# A helical minibinder against holo-[acyl-carrier-protein] synthase

The target is holo-[acyl-carrier-protein] synthase from the Parcubacteria group, and the starting design is an 88-residue minibinder. All structures and binding effects described here are computed predictions, not measurements.

Target sequence: MNFDINKLFVGIDLVEVDRFKDIEKQKKFIDNIFSKREINDCRGKNSFEESLAGRFAGKEAVKKTVEESIKFNEIEIINNKNGVPRVNFLNKKMSEKYKSIISISHLKSIAQAICITYKKT

Starting binder: DDDDDELKELFNDLKELIKEYYEELGKDEFKKLLKKAGLSKDQIKKVMKMVEKIVKDEDDDEEIYENPEFAKLIKLLVNALRKYKKQQ

The predicted pose of the binder on its target:
Amino acid sequence: MNFDINKLFVGIDLVEVDRFKDIEKQKKFIDNIFSKREINDCRGKNSFEESLAGRFAGKEAVKKTVEESIKFNEIEIINNKNGVPRVNFLNKKMSEKYKSIISISHLKSIAQAICITYKKT
Amino acid sequence: DDDDDELKELFNDLKELIKEYYEELGKDEFKKLLKKAGLSKDQIKKVMKMVEKIVKDEDDDEEIYENPEFAKLIKLLVNALRKYKKQQ
Repeated sequence: MNFDINKLFVGIDLVEVDRFKDIEKQKKFIDNIFSKREINDCRGKNSFEESLAGRFAGKEAVKKTVEESIKFNEIEIINNKNGVPRVNFLNKKMSEKYKSIISISHLKSIAQAICITYKKT
Repeated sequence: DDDDDELKELFNDLKELIKEYYEELGKDEFKKLLKKAGLSKDQIKKVMKMVEKIVKDEDDDEEIYENPEFAKLIKLLVNALRKYKKQQ
């Protein structure tokens, strides 16, 4: 595979978990950011607020690695069966252009994400 | 599973690229590359430790994948390598 360093991008983001407390008061914000699948996936975790903060940090990191101005709800982050977060671009043009991987770390007050994106075209 | 294989290939390609630059330049010139990119003395020390593990095939993929500190070092390294390549 021809690997080109000029097509590799790295983004990092940190998010305060407290942004996601009191979710009932933030329904519009949450619905603009997360898909129904993502919200349901986060509810299956030990800490709903930490899981949402991690996904938000992940989406922010992804946005820093692509050329386009992409909306949060065009990026979907779902854990696979092993609990590893996976990035899905809901926009077909973006999913054909980019492959992104992320790592999400949780501290009690802070979620951190890194995204590595390769521009396939 | 196919998505996991593609992600592993990306990490492996990056590691092979790092090995190629390190083999070409050697330790001292690799450090100079990092200095030219603006890395601090502490950042250079940490990046060189990471790179030397990669070159010796002593790195642990799970530690790399799950470690936020590694993420910062990879970003610094990638930016430095891009800057160096543009000067070539």

The binder rests mainly on helices 1 and 5, which cover nonpolar side chains from the target's strands and N-terminal segment. In helix 1, L10, D13, L14 and L17 gather around target F3, while L7, L10 and F11 meet target I101. Helix 5 runs across target I5, L8, V10, I12 and I114. Polar links include a salt bridge from binder D4 to target R86 and a hydrogen bond from binder R82 to the backbone of target L8.

## Trial 1: R82->K

Binder R82, in helix 5, lies against target I5 and F9 and bonds to the target's L8 backbone. For the binder carrying R82->K, the predicted association is favored over the starting design, and this variant becomes the current lead.

Lysine gives up F9 but keeps I5 and the hydrogen bond, and binder K75 gains a bond to the backbone of target V10. The smaller cationic group may let the helix settle closer to this strand.

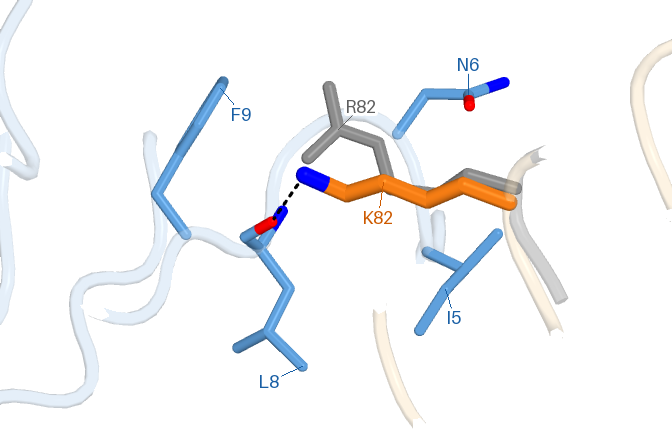
R82->K beside target I5, N6, L8 and F9, with the old side chain gray, the new one orange and target residues blue. These views use one predicted model apiece and draw its polar contacts as dashes; the text goes by what most predictions agree on, which may be fewer bonds.

## Trial 2: L7->A and P68->L

Binder L7, in helix 1, touches target R86 and I101, and P68, at the start of helix 5, touches target Q112. Per the model, the pair probably boosts affinity for the target, and both replacements are carried forward.

A7 retains only I101, while L68 still meets Q112. Leucine may offer a better nonpolar surface than proline, or alanine may relieve crowding, but the two effects cannot be separated.

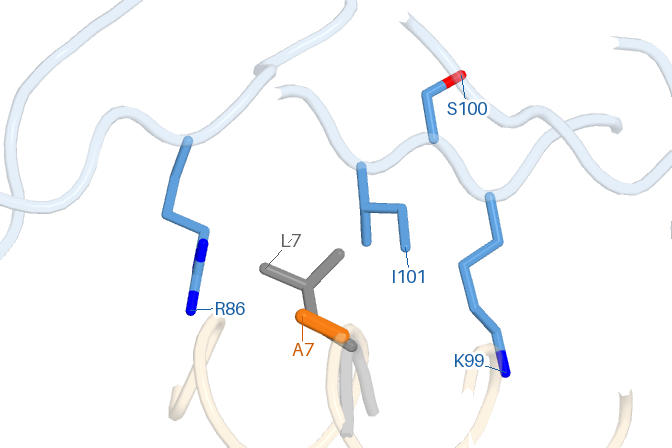
L7->A with target R86, K99, S100 and I101.

## Trial 3: D4->K, L10->V and E16->P

All three sit in helix 1. Binder D4 bonds to target N80 and R86, L10 nestles among target F3, I101, I116 and Y118, and E16 has no lasting contact. The predicted binding verdict is much worsened, so the current lead stands.

K4 loses both polar links, V10 reaches only I116, and P16 grazes target M1. Each is a plausible liability: lysine brings like charge toward an arginine, valine underfills a nonpolar hollow, and proline disrupts a helix.

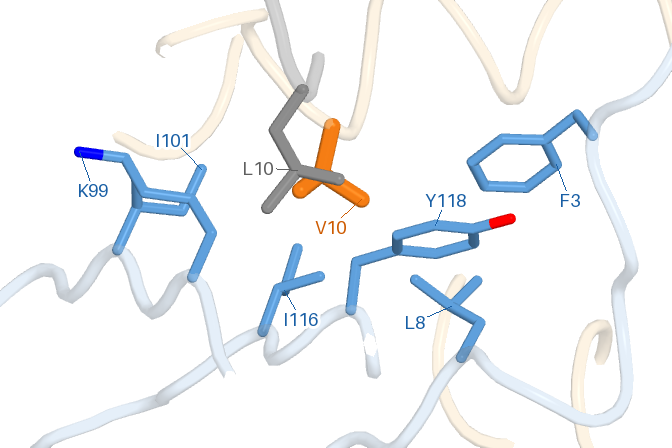
L10->V among target F3, L8, K99, I101, I116 and Y118.

## Trial 4: Y21->A

Binder Y21, in helix 1, only brushes target I5. Owing to Y21->A, the modelled complex weakens, and the replacement is dropped.

Alanine makes no lasting contact. Binder L81 leaves target I5, and binder K85 trades its salt bridge with target D4 for contact with I5. New polar links to target K99 and K120 evidently do not compensate. The tyrosine may matter mostly as a support for neighboring interface residues.

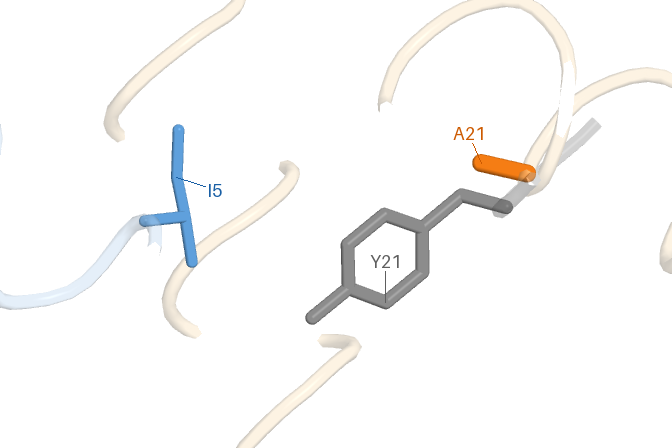
Y21->A next to target I5.

## Trial 5: E6->M, E66->D and K85->R

Binder E6 (helix 1) lightly touches target K99, E66 (helix 4) skims target S103, and K85 (helix 5) forms a salt bridge with target D4. The predicted effect on the binder's hold is a looser grip, and none of the three is kept.

M6 lies against K99 with a backbone hydrogen bond, D66 bonds to S103, and R85 rests on target I5 without the salt bridge. The lost charge pair may outweigh these additions, though no replacement is isolated.

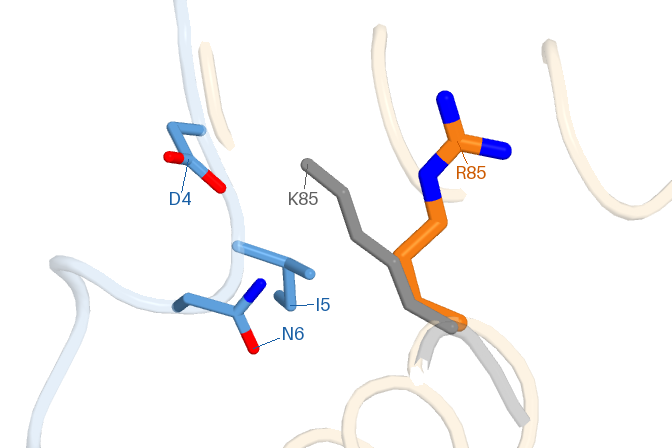
K85->R with target D4, I5 and N6.

## Trial 6: D3->E, E20->F, I74->A and K85->G

In helix 1, binder D3 contacts target R86, including through a backbone hydrogen bond, and E20 has no regular partner. In helix 5, I74 also lacks one, while K85 pairs with target D4. After these replacements, the binder is predicted to bind far more loosely, and the current lead is retained.

No reliable binding arrangement emerges, so new contacts cannot be read. Glycine cannot form the salt bridge and tends to destabilize helices, and alanine may leave a cavity, but the cause remains uncertain.

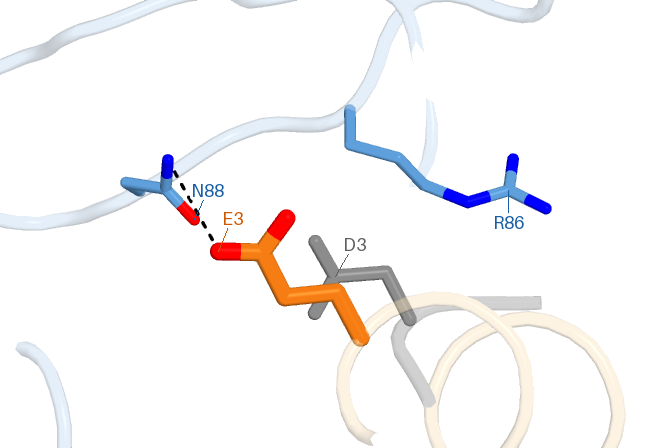
D3->E near target R86 and N88.

## Trial 7: E6->D and L14->K

In helix 1, binder E6 grazes target K99, and L14 lies against target F3 and L8. For the binder carrying both replacements, the predicted association is strongly disfavored relative to the current lead, and both are discarded.

The model cannot place this variant with confidence. L14->K is the likelier cause, since it puts a charge in a nonpolar cluster, although aspartate's weaker helix propensity could contribute.

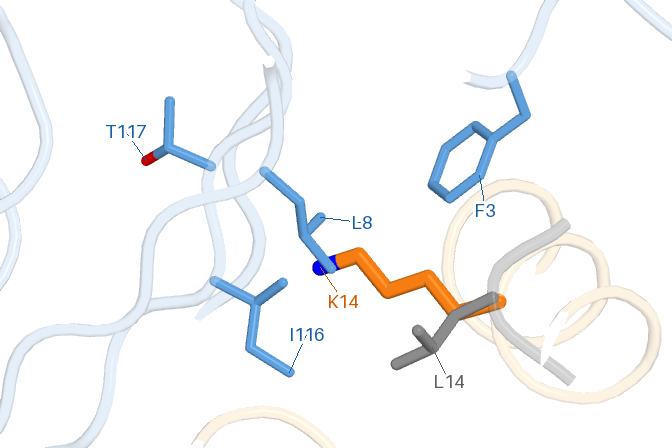
L14->K, with the variant laid onto the earlier design's pose, near target F3, L8, I116 and T117.

## Trial 8: K75->Y and L81->Q

In helix 5, binder K75 spans target V10 and I12, and L81 touches target I5. Per the model, the pair probably lowers affinity sharply, so neither is kept.

Y75 holds only V10, and Q81 sets a polar amide against I5. The binder gains contacts with target I114 and I116, but its D3, A7 and L17 lose target R86, I101 and F3, respectively. This suggests that the changes in helix 5 unseat helix 1 too.

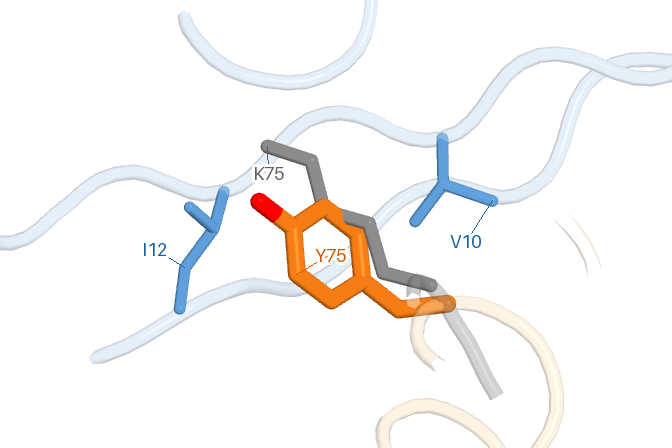
K75->Y over target V10 and I12.

## Trial 9: D13->F and K82->T

Binder D13, in helix 1, borders target F3. K82, in helix 5, touches target I5 and N6 and bonds to the target's L8 backbone. Here the computed binding verdict is greatly worsened, and the current lead remains.

The variant has no dependable docked position. Threonine is probably too short to reach the backbone as lysine does, and phenylalanine may crowd F3. Either could be responsible.

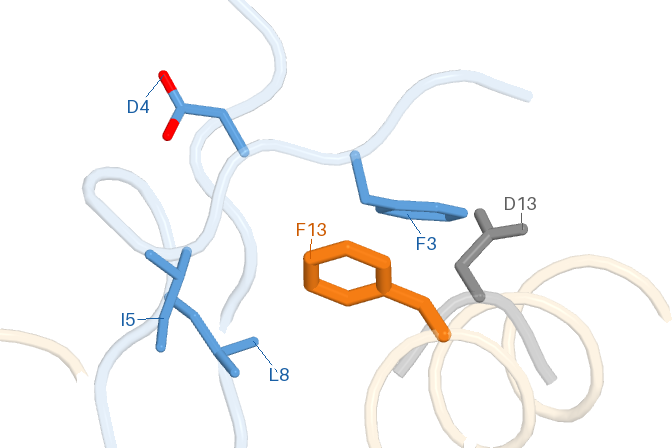
D13->F near target F3, D4, I5 and L8.

## Trial 10: L68->S

Binder L68 rests against target Q112 at the start of helix 5. Owing to L68->S, the complex is predicted to weaken, and leucine stays.

Serine only skims target S105 and Q112, while binder A7 loses target I101 and binder K82 loses target N6. This single replacement suggests that position 68 benefits from nonpolar bulk, despite its polar neighbors.

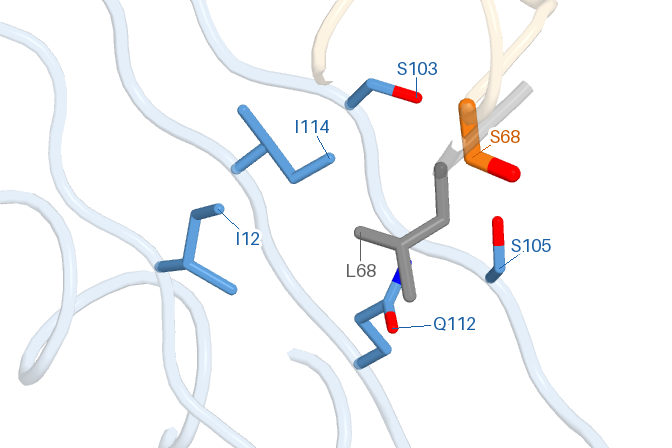
L68->S with target I12, S103, S105, Q112 and I114.

## Trial 11: D13->N, L14->I and E66->L

In helix 1, binder D13 touches target F3, and L14 touches target F3 and L8. E66, in helix 4, brushes target S103. The binder's predicted hold on the target becomes tighter, and all three enter the current lead.

N13 and L66 keep the contacts of their predecessors, while I14 adds target I116. Binder F11 engages target I101 as A7 leaves it, and binder E6 pairs with target K120. A better fit at position 14 and less negative charge near nonpolar surface are both plausible explanations, but the credit belongs to the set.

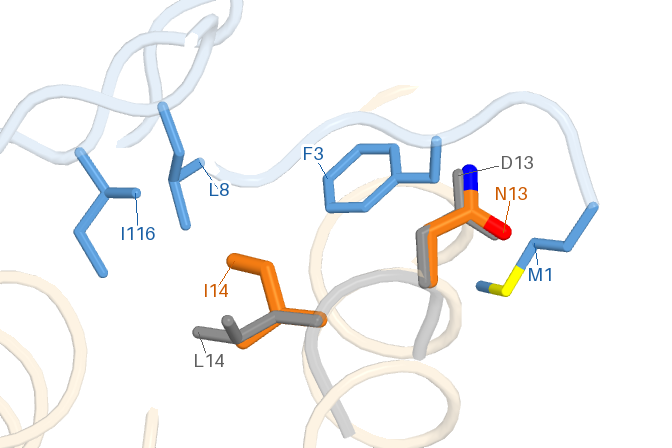
L14->I and D13->N with target M1, F3, L8 and I116.

## Trial 12: E16->K, L17->K, L68->F and K82->E

In helix 1, binder E16 has no steady partner, and L17 covers target F3 and I5. In helix 5, L68 meets target Q112, and K82 engages target I5, N6 and the L8 backbone. After these replacements, the binder likely binds more loosely, according to the model, and the set is dropped.

K16 remains free, K17 keeps F3 and I5, and F68 extends to target A113 and I114. E82 merely grazes N6, and the salt bridge from binder K85 to target D4 disappears. Glutamate cannot donate lysine's hydrogen bond, and this loss, with the new charge beside F3, may outweigh the ring's wider reach.

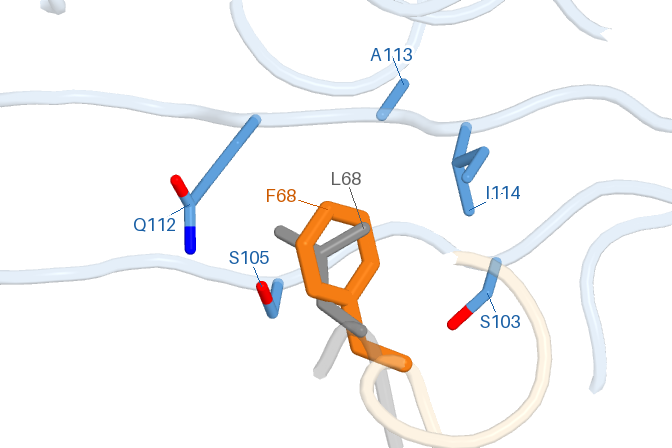
L68->F with target S103, S105, Q112, A113 and I114.

## Trial 13: D57->G, Y65->M, N67->S and I74->L

Binder D57, in a loop, has no lasting target contact. The others touch only lightly: Y65 (helix 4) at target V84 and S103, N67 (a loop) at S103, and I74 (helix 5) at target I116. For the binder carrying all four, the predicted association is favored over the current lead, which it replaces.

G57 stays clear of the target, M65 makes a backbone hydrogen bond with S103, and S67 grazes target I114. L74 sits against target V10 and I116, and binder L68 reaches target I12. Fuller coverage of the nonpolar strands may explain the gain, though no single replacement can claim it.

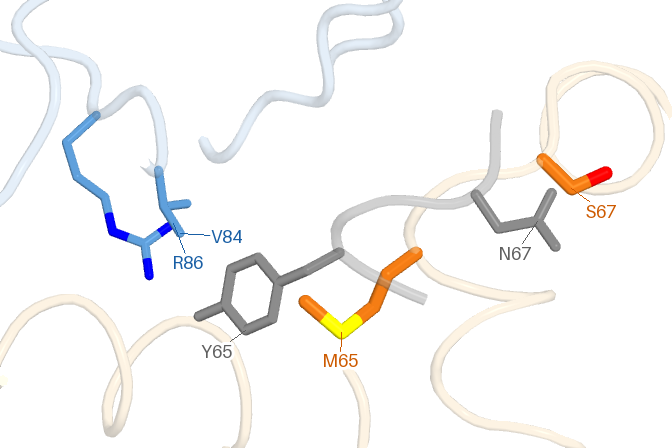
Y65->M and N67->S with target V84 and R86.

## Trial 14: D59->K

Binder D59 lies in a loop with no persistent target contact. Per the model, D59->K probably leaves affinity about the same, and the current lead is unchanged.

Lysine finds no partner either. Binder M65 loses its bond to target S103, while binder L66 settles against S103 and I114, and binder E16 meets target M1. Charge at this remote position appears to matter little.

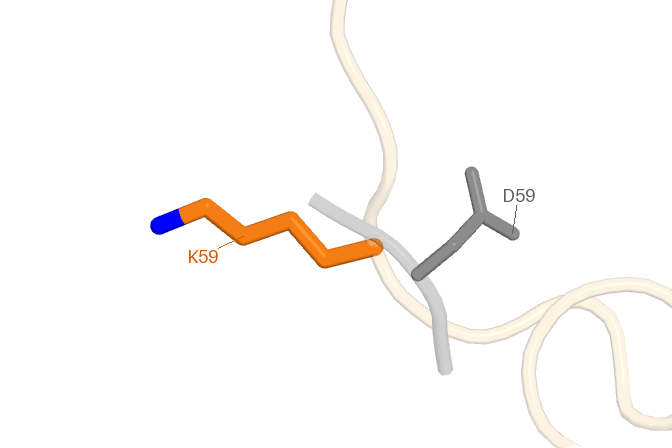
D59->K, with no target residue close enough to be drawn.

## Trial 15: F11->Y, Y21->F, K72->Y and K75->H

In helix 1, binder F11 touches target I101, and Y21 skims target I5. In helix 5, K72 brushes target I12, and K75 lies on target V10. The modelled binding verdict is worsened, and none is carried forward.

Y72 covers target I12 and I114, and H75 covers V10 and I12. However, Y11 and F21 lack steady contacts, binder L74 leaves V10, and binder K85 loses its salt bridge with target D4. The new rings may gain local contact at the expense of overall seating.

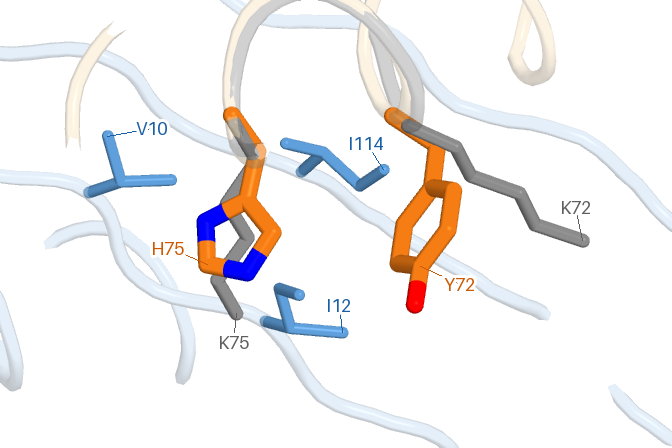
K75->H and K72->Y, with the old binder laid onto the new pose, beside target V10, I12 and I114.

## Trial 16: N13->V, Y21->F, M65->N and L68->N

Binder N13 touches target F3, Y21 grazes target I5, M65 makes its backbone bond with target S103, and L68 rests on target I12. Owing to these replacements, the predicted complex weakens greatly, and the current lead stands.

V13 adds target Y118, F21 meets I5 more fully, and N68 bonds to target Q112. Yet N65 loses the backbone bond, binder L10 and I14 leave F3, and binder L68's contact with I12 is gone, as is A71's. These polar and peripheral gains seem a poor exchange for central nonpolar contact.

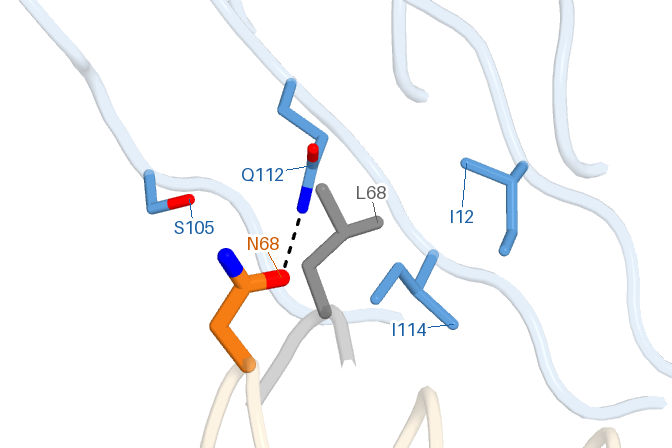
L68->N with target I12, S105, Q112 and I114.

## What the target asks of a binder

The overall best design comes from trial 13 and carries L7->A, D13->N, L14->I, D57->G, Y65->M, E66->L, N67->S, P68->L, I74->L and R82->K. Its interface is modelled with confidence, and it is predicted to bind far better than the start.

Final binder: DDDDDEAKELFNNIKELIKEYYEELGKDEFKKLLKKAGLSKDQIKKVMKMVEKIVKGEDDDEEIMLSLEFAKLLKLLVNALKKYKKQQ

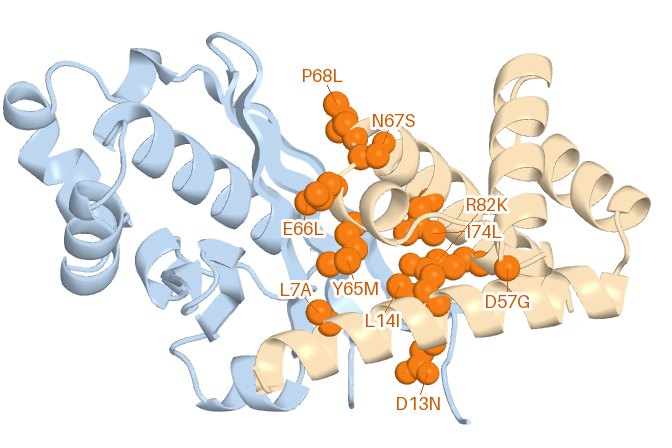
The whole final complex, with the target pale blue, the binder pale orange and side chains that differ from the start as orange spheres.

The predictions favor nonpolar coverage by two helices. On helix 1, binder L10, F11, I14 and L17 together cover target F3, I5, L8, I101 and Y118. On helix 5, binder L68, A71, L74, V78 and L81 follow target I5, L8, V10, I12, I114 and I116. Aliphatic side chains suit most of these positions, and binder Y21 is worth keeping as a likely support.

Around this surface, the predictions favor lysine at binder 82 to reach the target's L8 backbone, lysine at 75 over target V10, and lysine at 85 opposite target D4. An acid at binder 4 complements target N80 and R86.

They disfavor a small polar residue at binder 68. With less certainty, because the replacements come in groups, they also disfavor charge at 14 or 17, a shorter side chain at 10, a ring at 75, a short or acidic residue at 82, and proline within helix 1. An added contact offers little predicted benefit when it costs the central packing or these polar anchors.